# Reading a helical interface, one substitution at a time

The target is a ferritin-like domain-containing protein from Verrucomicrobiales.

Target sequence: MKLDSYEKLLVHELKDLYSAEKQILKALPKLSEAANNPQLKRAFDNHREETKKHISRIEEVFNQLDFEPGGEHCSGAEGLIEEGEDMIALDGDENVKDAGLICAAQRVEHYEMAGYGNALFLATALGKDSIVEILRKTLEDEGKADRDLTHIAKQEILSSMAVA

Starting binder, 74 residues: GLEEFVRALDRLADQAPLRDADEYVAAQLQGSALLDSFVAANGASPFEISEYLPEFMRFQRRIEERFLRRRAAQ

Backbone model:
């Protein structure tokens, strides 16, 4: 695909996000299983359900654009997910490991927030108001997931260590 | 830090002309570059990046709303 318009750049960004979301969907059950803290497990389980919705939203956006969603592989998400899997495999203290899982998960969230932010402002520039509304819902979900992870870290993990 | 980042975003938003789609995209890219600069300069942890991102998203929304208002007035 030749990147000669904002529409082509938007399509490229969305294909990348589609790959990222599918990879994230596969990773979330592993994160939930590895997490020790019940609130962290629940956050990963909830985000798994949200990610299914995010995938469907991207498919709806592609339908409106009359483009196919696939055809790109997101190497950025792959690398971040590999780092998360490395964290899962490490032996250690349950609370320290949960903090590591949160850090890995937040890197993934930040990556997605950047991607959806880019897609969102391109869609705005193109005057695609319906697509903007769809993408904003997902960007808001990712922001909330990120804030929830910070809250769990502060409330459950770091406060426990401070008592010790 | 966060205060300096917010001031830099506010300055960028105040100066953005937003007269057409090219200027709107340029303003958004300048905001992204500013975020990258603050993240790189501070060696930010995921928790620190999580503090920057809400302010960055508020900037993106502010620029979007101003652009849409100008477009509607044309």
């Amino acid at each position: 695909m030749k990147l000669d318009s904002y529409e082509k750049l938007l399509v490229h960004e969305l294909k990348d996000l589609y790959s990222a979301e599918k990879q994230i969907l596969k990773a979330l059950p592993k994160l939930s299983e590895a997490a020790n803290n019940p609130q962290l497990k629940r956050a990963f389980d909830n985000h798994r359900e949200e990610t299914k919705k995010h995938i469907s939203r991207i498919e709806e956006v592609f339908n409106q654009l009359d483009f196919e969603p696939g055809g790109e592989h997101c190497s950025g998400a792959e690398g971040l997910i590999e780092e998360g899997e490395d964290m899962i495999a490490l032996d250690g203290d349950e609370n320290v490991k949960d903090a590591g899982l949160i850090c890995a998960a937040q890197r993934v969230e930040h990556y997605e927030m950047a991607g959806y932010g880019n897609a969102l402002f391109l869609a705005t520039a193109l005057g695609k108001d319906s697509i903007v509304e769809i993408l904003r819902k997902t960007l808001e979900d990712e922001g909330k997931a990120d804030r929830d992870l910070t809250h769990i870290a502060k409330q459950e993990i770091l406060s426990s260590m401070a008592v010790a | 830090g966060l205060e300096e980042f917010v001031r830099a975003l506010d300055r960028l938003a105040d100066q953005a002309p937003l007269r057409d789609a090219d200027e709107y995209v340029a303003a958004q890219l300048q905001g992204s570059a500013l975020l990258d600069s603050f993240v790189a300069a501070n060696g930010a942890s995921p928790f620190e990046i999580s503090e920057y991102l809400p302010e960055f998203m508020r900037f993106q929304r502010r620029i979007e709303e101003r652009f849409l208002r100008r477009r509607a007035a044309q």

Every structure and every outcome below is computed by a predictive model, and no experiment has confirmed any of them.

## A21L/E64W

How would you characterise the binding outcome of A21L/E64W, which changes helix 2 and helix 3 of the binder together? Predicted binding is impaired, and the parent sequence stays as it was. Before the change, A21 has only slight contact with the target's Y6 and A125, while E64 forms a salt bridge with the target's R136. The model gives no trustworthy placement for L21 or W64. Tryptophan carries no charge to offer R136, which may contribute, but this round cannot divide the blame between the two substitutions.

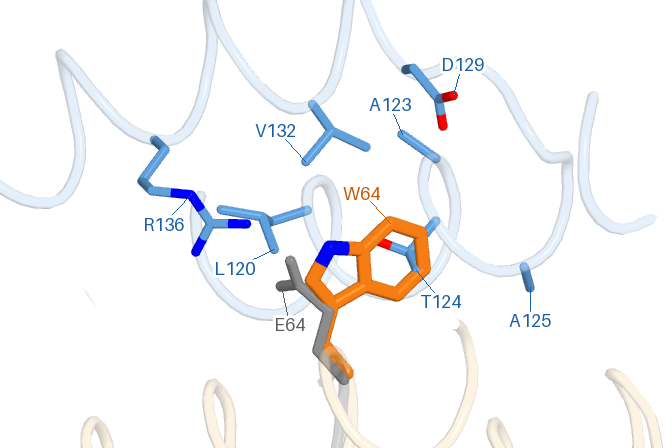
E64W near the target's R136 and T124, with the old side chain in gray, the new one in orange and the target's residues in blue. These views use one predicted model apiece and draw its polar contacts as dashes; only those that persist from model to model count as bonds in the text.

## L53W

Is the effect of L53W, in helix 3, on affinity positive, negative or null? Positive, and by a large margin in the prediction, so W53 is carried forward. L53 already packs against the target's H110 and M113. W53 keeps both contacts and adds A114. The likely reason is size: a large aromatic side chain can cover more of this surface than leucine does.

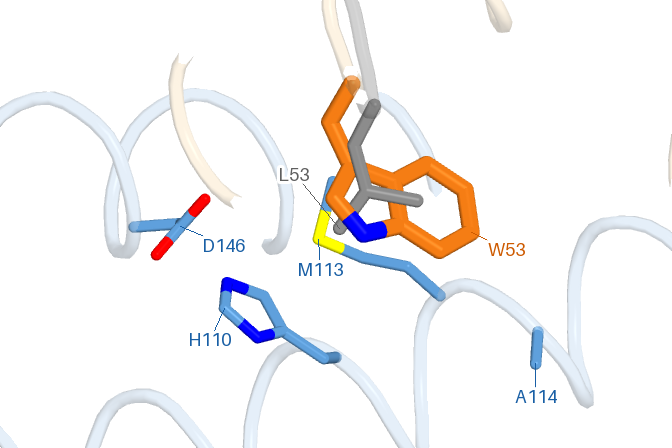
L53W beside the target's H110, M113 and A114.

## F47L

With F47L in helix 3, does the binder attach to the target better than before? Yes, it is predicted to attach better, and L47 joins W53 in the parent sequence. F47 packs on the target's I102, Q106 and A153. L47 lets go of the first two, keeps A153 and picks up T150. The contact list is no longer than before, so the gain may come from a smaller side chain suiting this spot.

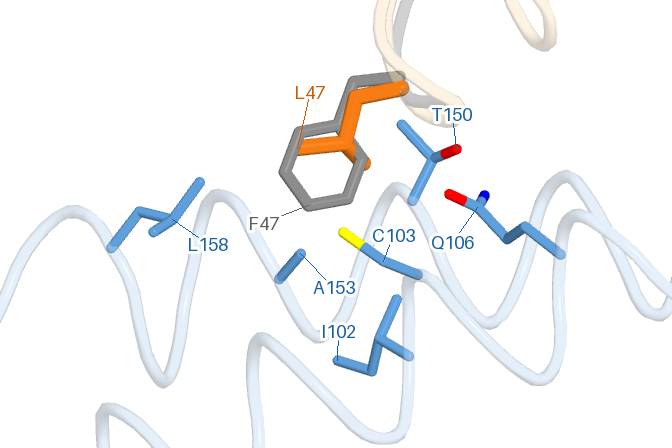
F47L among the target's I102, Q106, T150 and A153.

## V25L

In short, what is the expected effect of V25L, in helix 2, on binding? It is expected to diminish binding, so V25 stays. Valine packs on the target's Y6 and F121. Leucine holds both and also reaches L122 and A125, while the binder's Q60 gains contact with F121. In exchange, the binder's L29 loses its own contact with F121. One possible reading is that the bulkier side chain disturbs its neighbors more than its extra contacts repay.

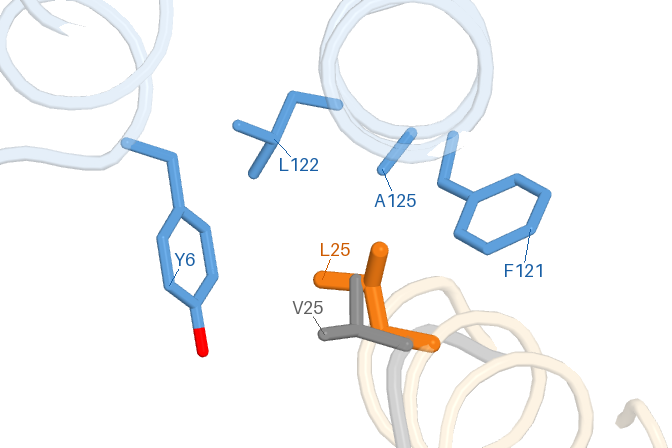
V25L near the target's Y6, F121, L122 and A125.

## L47F/L68Y

If L47F/L68Y were adopted, with both changes in helix 3, would it be worth keeping for binding? No, predicted binding declines sharply, and the parent sequence is retained. F47 trades contact with the target's T150 for I102, Q106 and L158, keeping A153. Y68 still packs on the target's T124, just as L68 does. The result fits the idea that position 47 prefers the smaller leucine, but L68Y came along too, so its share remains unknown.

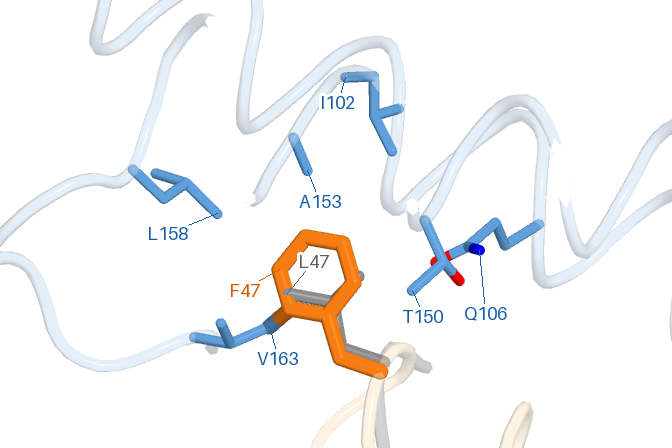
L47F near the target's I102, Q106, T150, A153 and L158.

## R61Y

Is R61Y, in helix 3, an upgrade over the parent sequence for binding? No, it is predicted to be a large downgrade, and R61 remains. The arginine looks like an odd thing to keep: it lies close to the target's R136, which has the same charge, yet it also packs against that residue. Y61 has no placement the model is sure of. Perhaps the packing of the long arginine matters more than the charge clash, though the contacts alone do not settle it.

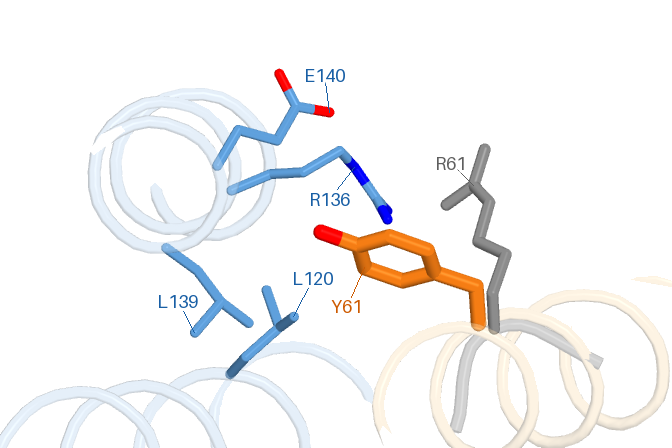
R61Y near the target's R136, L139 and E140.

## S32N/I49Q

How does binding come out with S32N/I49Q, one change in helix 2 and one in helix 3? It is predicted to improve, and both substitutions enter the parent sequence. S32 has little contact with the target's N118, whereas N32 hydrogen-bonds to it. At the other site, I49 packs on the target's H110, and Q49 retains only a trace of that contact. The new polar pairing at N118 is a plausible source of the gain, but the two changes were made together and neither can claim it.

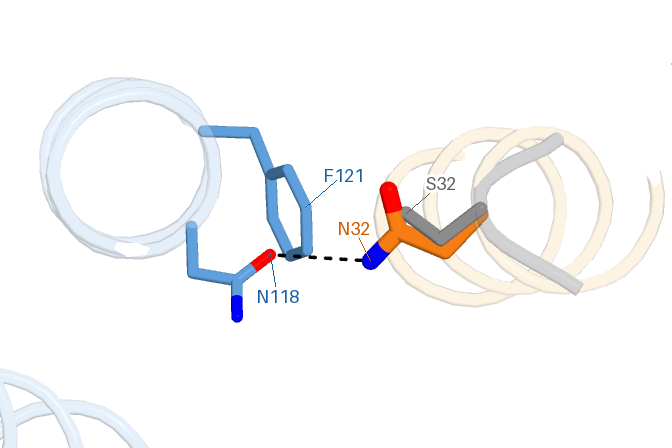
S32N beside the target's N118 and F121.

## E64K

Is the effect of E64K, in helix 3, on affinity positive, negative or null? Negative, and strongly so in the prediction; E64 is kept. The glutamate's salt bridge with the target's R136 disappears, and K64 makes only marginal contact with T124, V132 and R136. The binder's R61 also loses its packing on R136. Charge offers a simple explanation: lysine places a positive group where the target already presents one.

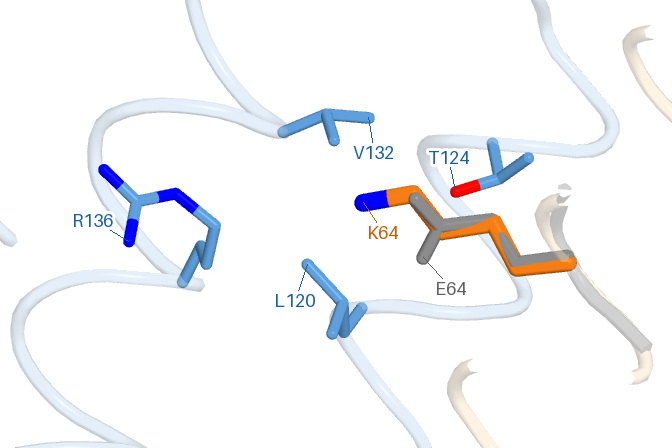
E64K near the target's T124, V132 and R136.

## P46I

Would the binder hold the target better after P46I, in helix 3? No, it is predicted to attach far less well, so P46 stays. Oddly, I46 preserves every contact the proline makes, with the target's C103, Q106 and R107, and adds H110. The contacts do not explain this loss.

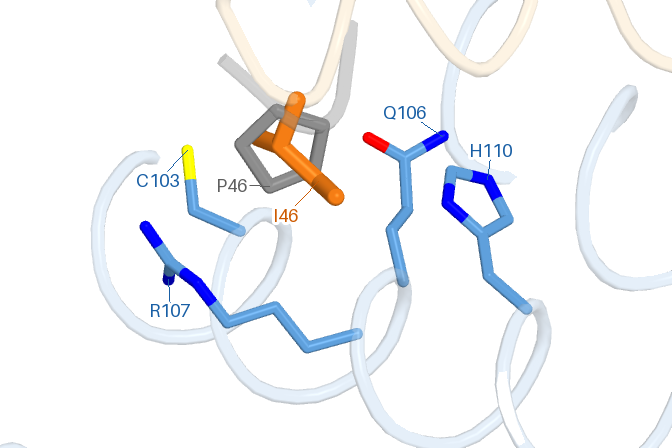
P46I among the target's C103, Q106, R107 and H110.

## D22F

What is the expected effect of D22F, in helix 2, on binding? It is expected to diminish binding greatly, and D22 is retained. The aspartate hydrogen-bonds to the target's Y6. Phenylalanine has no polar side-chain group with which to replace that bond, and the model cannot place it with confidence. Losing the polar partner is the likeliest reason for the drop.

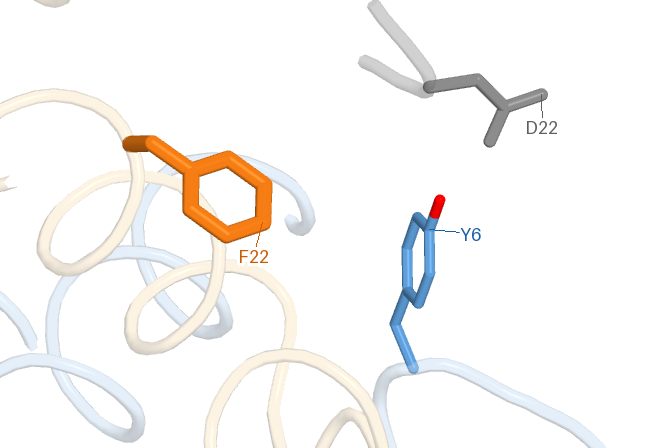
D22F near the target's Y6.

## Q49M

Would Q49M, in helix 3, be worth keeping for binding purposes? No, predicted binding declines with it, and Q49 stays. M49 packs on the target's H110, which Q49 hardly contacts, and the binder's S50 gains a hydrogen bond to T150. Meanwhile, the binder's L47 loses its packing on A153. More greasy contact with H110 does not seem to be what this position needs, perhaps because the polar glutamine suits its surroundings better.

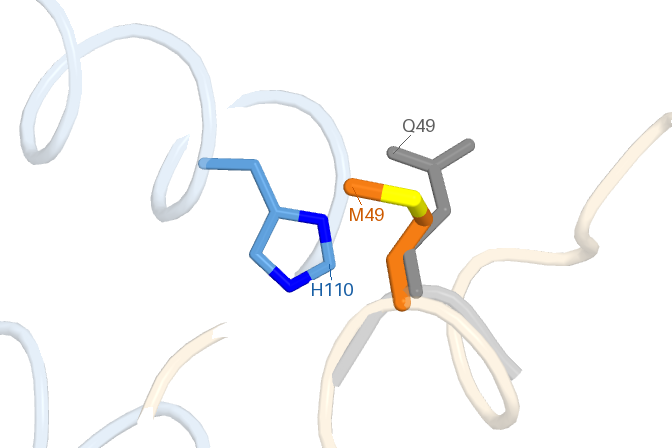
Q49M beside the target's H110.

## A21P

Is A21P, in helix 2, an upgrade over the parent sequence? No, it is predicted to be a sideways move, and A21 is kept. Both alanine and proline pack on the target's A125. Proline often disturbs helices, but no such cost shows here, and the unchanged contact agrees with the flat result.

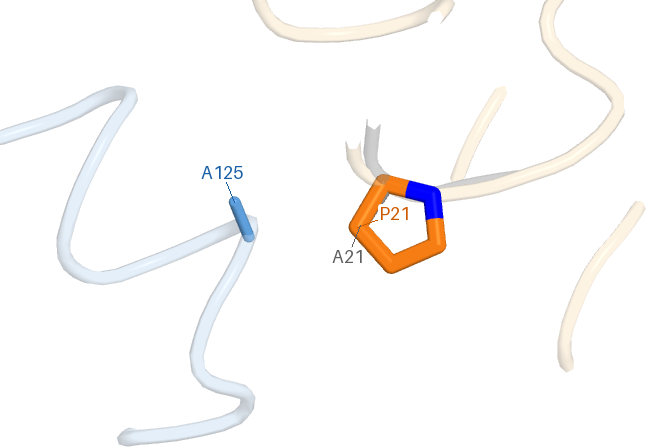
A21P next to the target's A125.

## S50I

How would you describe binding after S50I, in helix 3? Severely impaired, according to the prediction, so S50 remains. The serine hydrogen-bonds to three target residues: Q106, H110 and D146. I50 packs on Q106 and T150 instead. Nearby, the binder's P46 loses Q106, and L47 loses both T150 and A153. Isoleucine's side chain cannot form hydrogen bonds, which probably accounts for part of the damage.

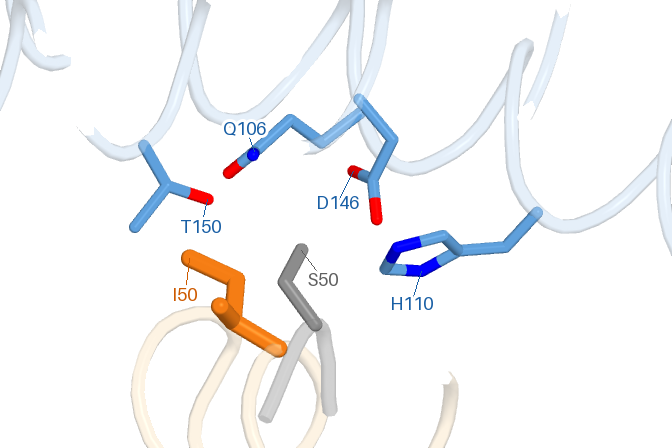
S50I among the target's Q106, H110, D146 and T150.

## D22V

Is the effect of D22V, in helix 2, positive, negative or null? Negative, with a large predicted loss, and D22 stays in place. As before the change, the aspartate's contact is its hydrogen bond to the target's Y6. Valine is much smaller than phenylalanine but equally unable to replace that bond, and its modelled position is also uncertain. This points to lost polarity rather than size as the shared problem.

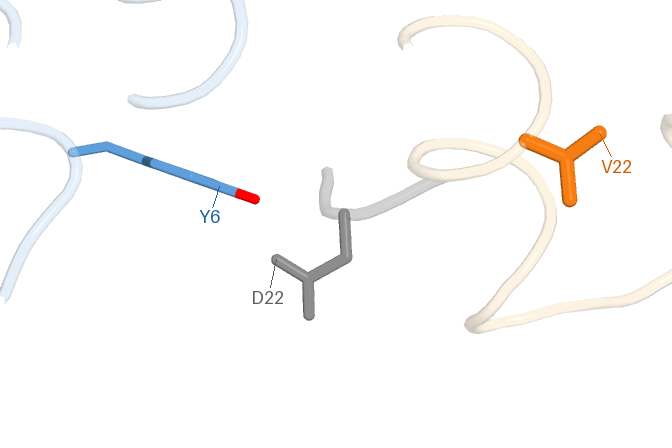
D22V near the target's Y6.

## R11E

After R11E, in helix 1, does the binder attach any better? No, it is predicted to bind about as before, and R11 is kept. Neither side chain has a steady contact with the target, so even a full reversal of charge has little to act on directly.

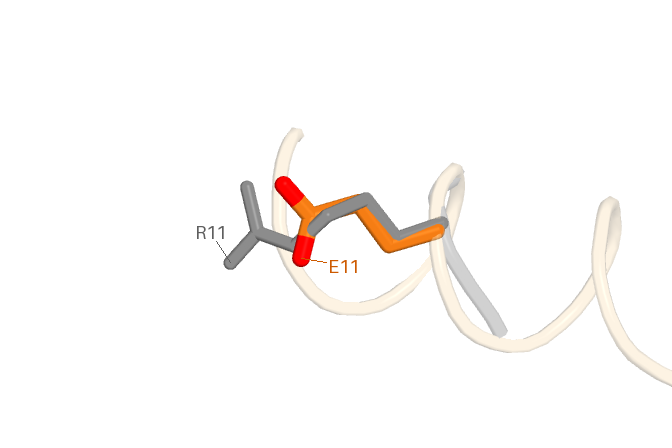
R11E, with no target residue close enough to be drawn.

## Y24R

What should we expect Y24R, in helix 2, to do to binding? It is expected to diminish binding greatly, so Y24 remains. The tyrosine packs on the target's F121, T124 and A125. R24 has no reliable placement against them. None of those three residues carries a charge, so an arginine probably makes a poor substitute for an aromatic ring here.

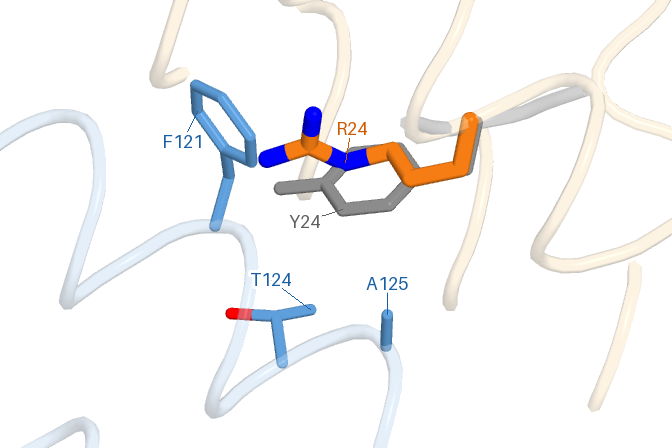
Y24R near the target's F121, T124 and A125.

## F67Y

Would F67Y, in helix 3, be worth adopting? Not especially; predicted binding barely changes, and F67 is kept. Either residue packs on the target's T124. The added hydroxyl leaves the aromatic ring in place and brings no new contact, which is consistent with the result.

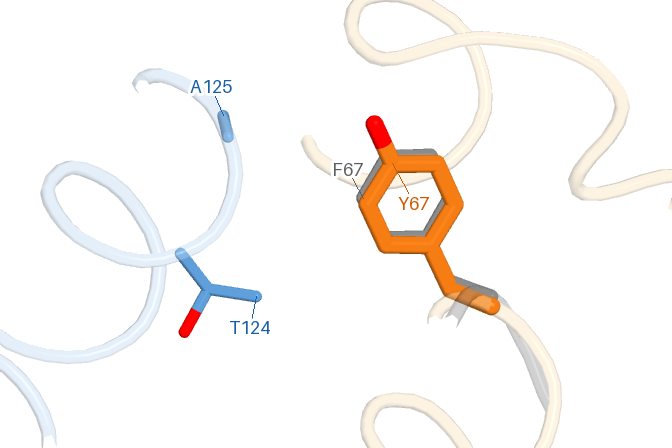
F67Y beside the target's T124 and A125.

## The final design

The overall best design carries S32N, F47L, I49Q and L53W, and is predicted to bind far better than the starting sequence.

Final binder: GLEEFVRALDRLADQAPLRDADEYVAAQLQGNALLDSFVAANGASPLEQSEYWPEFMRFQRRIEERFLRRRAAQ

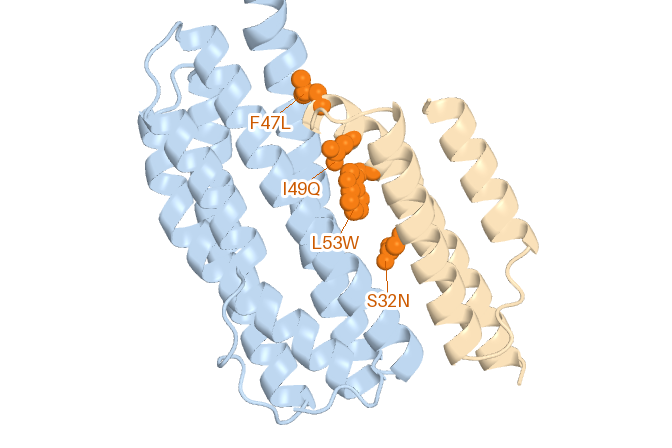
The whole final complex, with the target in pale blue, the binder in pale orange and the side chains that differ from the start as orange spheres.

## What this target wants from a binder

The predictions favor a binder that presents two helices with a mix of greasy and polar side chains. On helix 2, Y24 and V25 cover the area around the target's F121. An aromatic suits position 24 better than arginine, and valine suits position 25 better than leucine. D22 should keep a side chain that can hydrogen-bond to Y6, since both greasy replacements fare badly. N32 offers a bond to N118, though its benefit was never separated from that of Q49.

On helix 3, a large aromatic at position 53 is favored against H110, M113 and A114. Leucine is favored at position 47, with the reversal to phenylalanine tested only alongside another change. S50 needs its polar group, and glutamine looks better than methionine at position 49. P46 is best left alone, even though its contacts do not say why.

Around the target's R136, the predictions favor keeping E64 negative and R61 unchanged. Lysine at 64 is a clear thing to avoid; tryptophan there is doubtful, having been tried only with A21L. Positions 11, 21 and 67 tolerate the single changes tried, so they appear to offer more freedom, but little gain so far.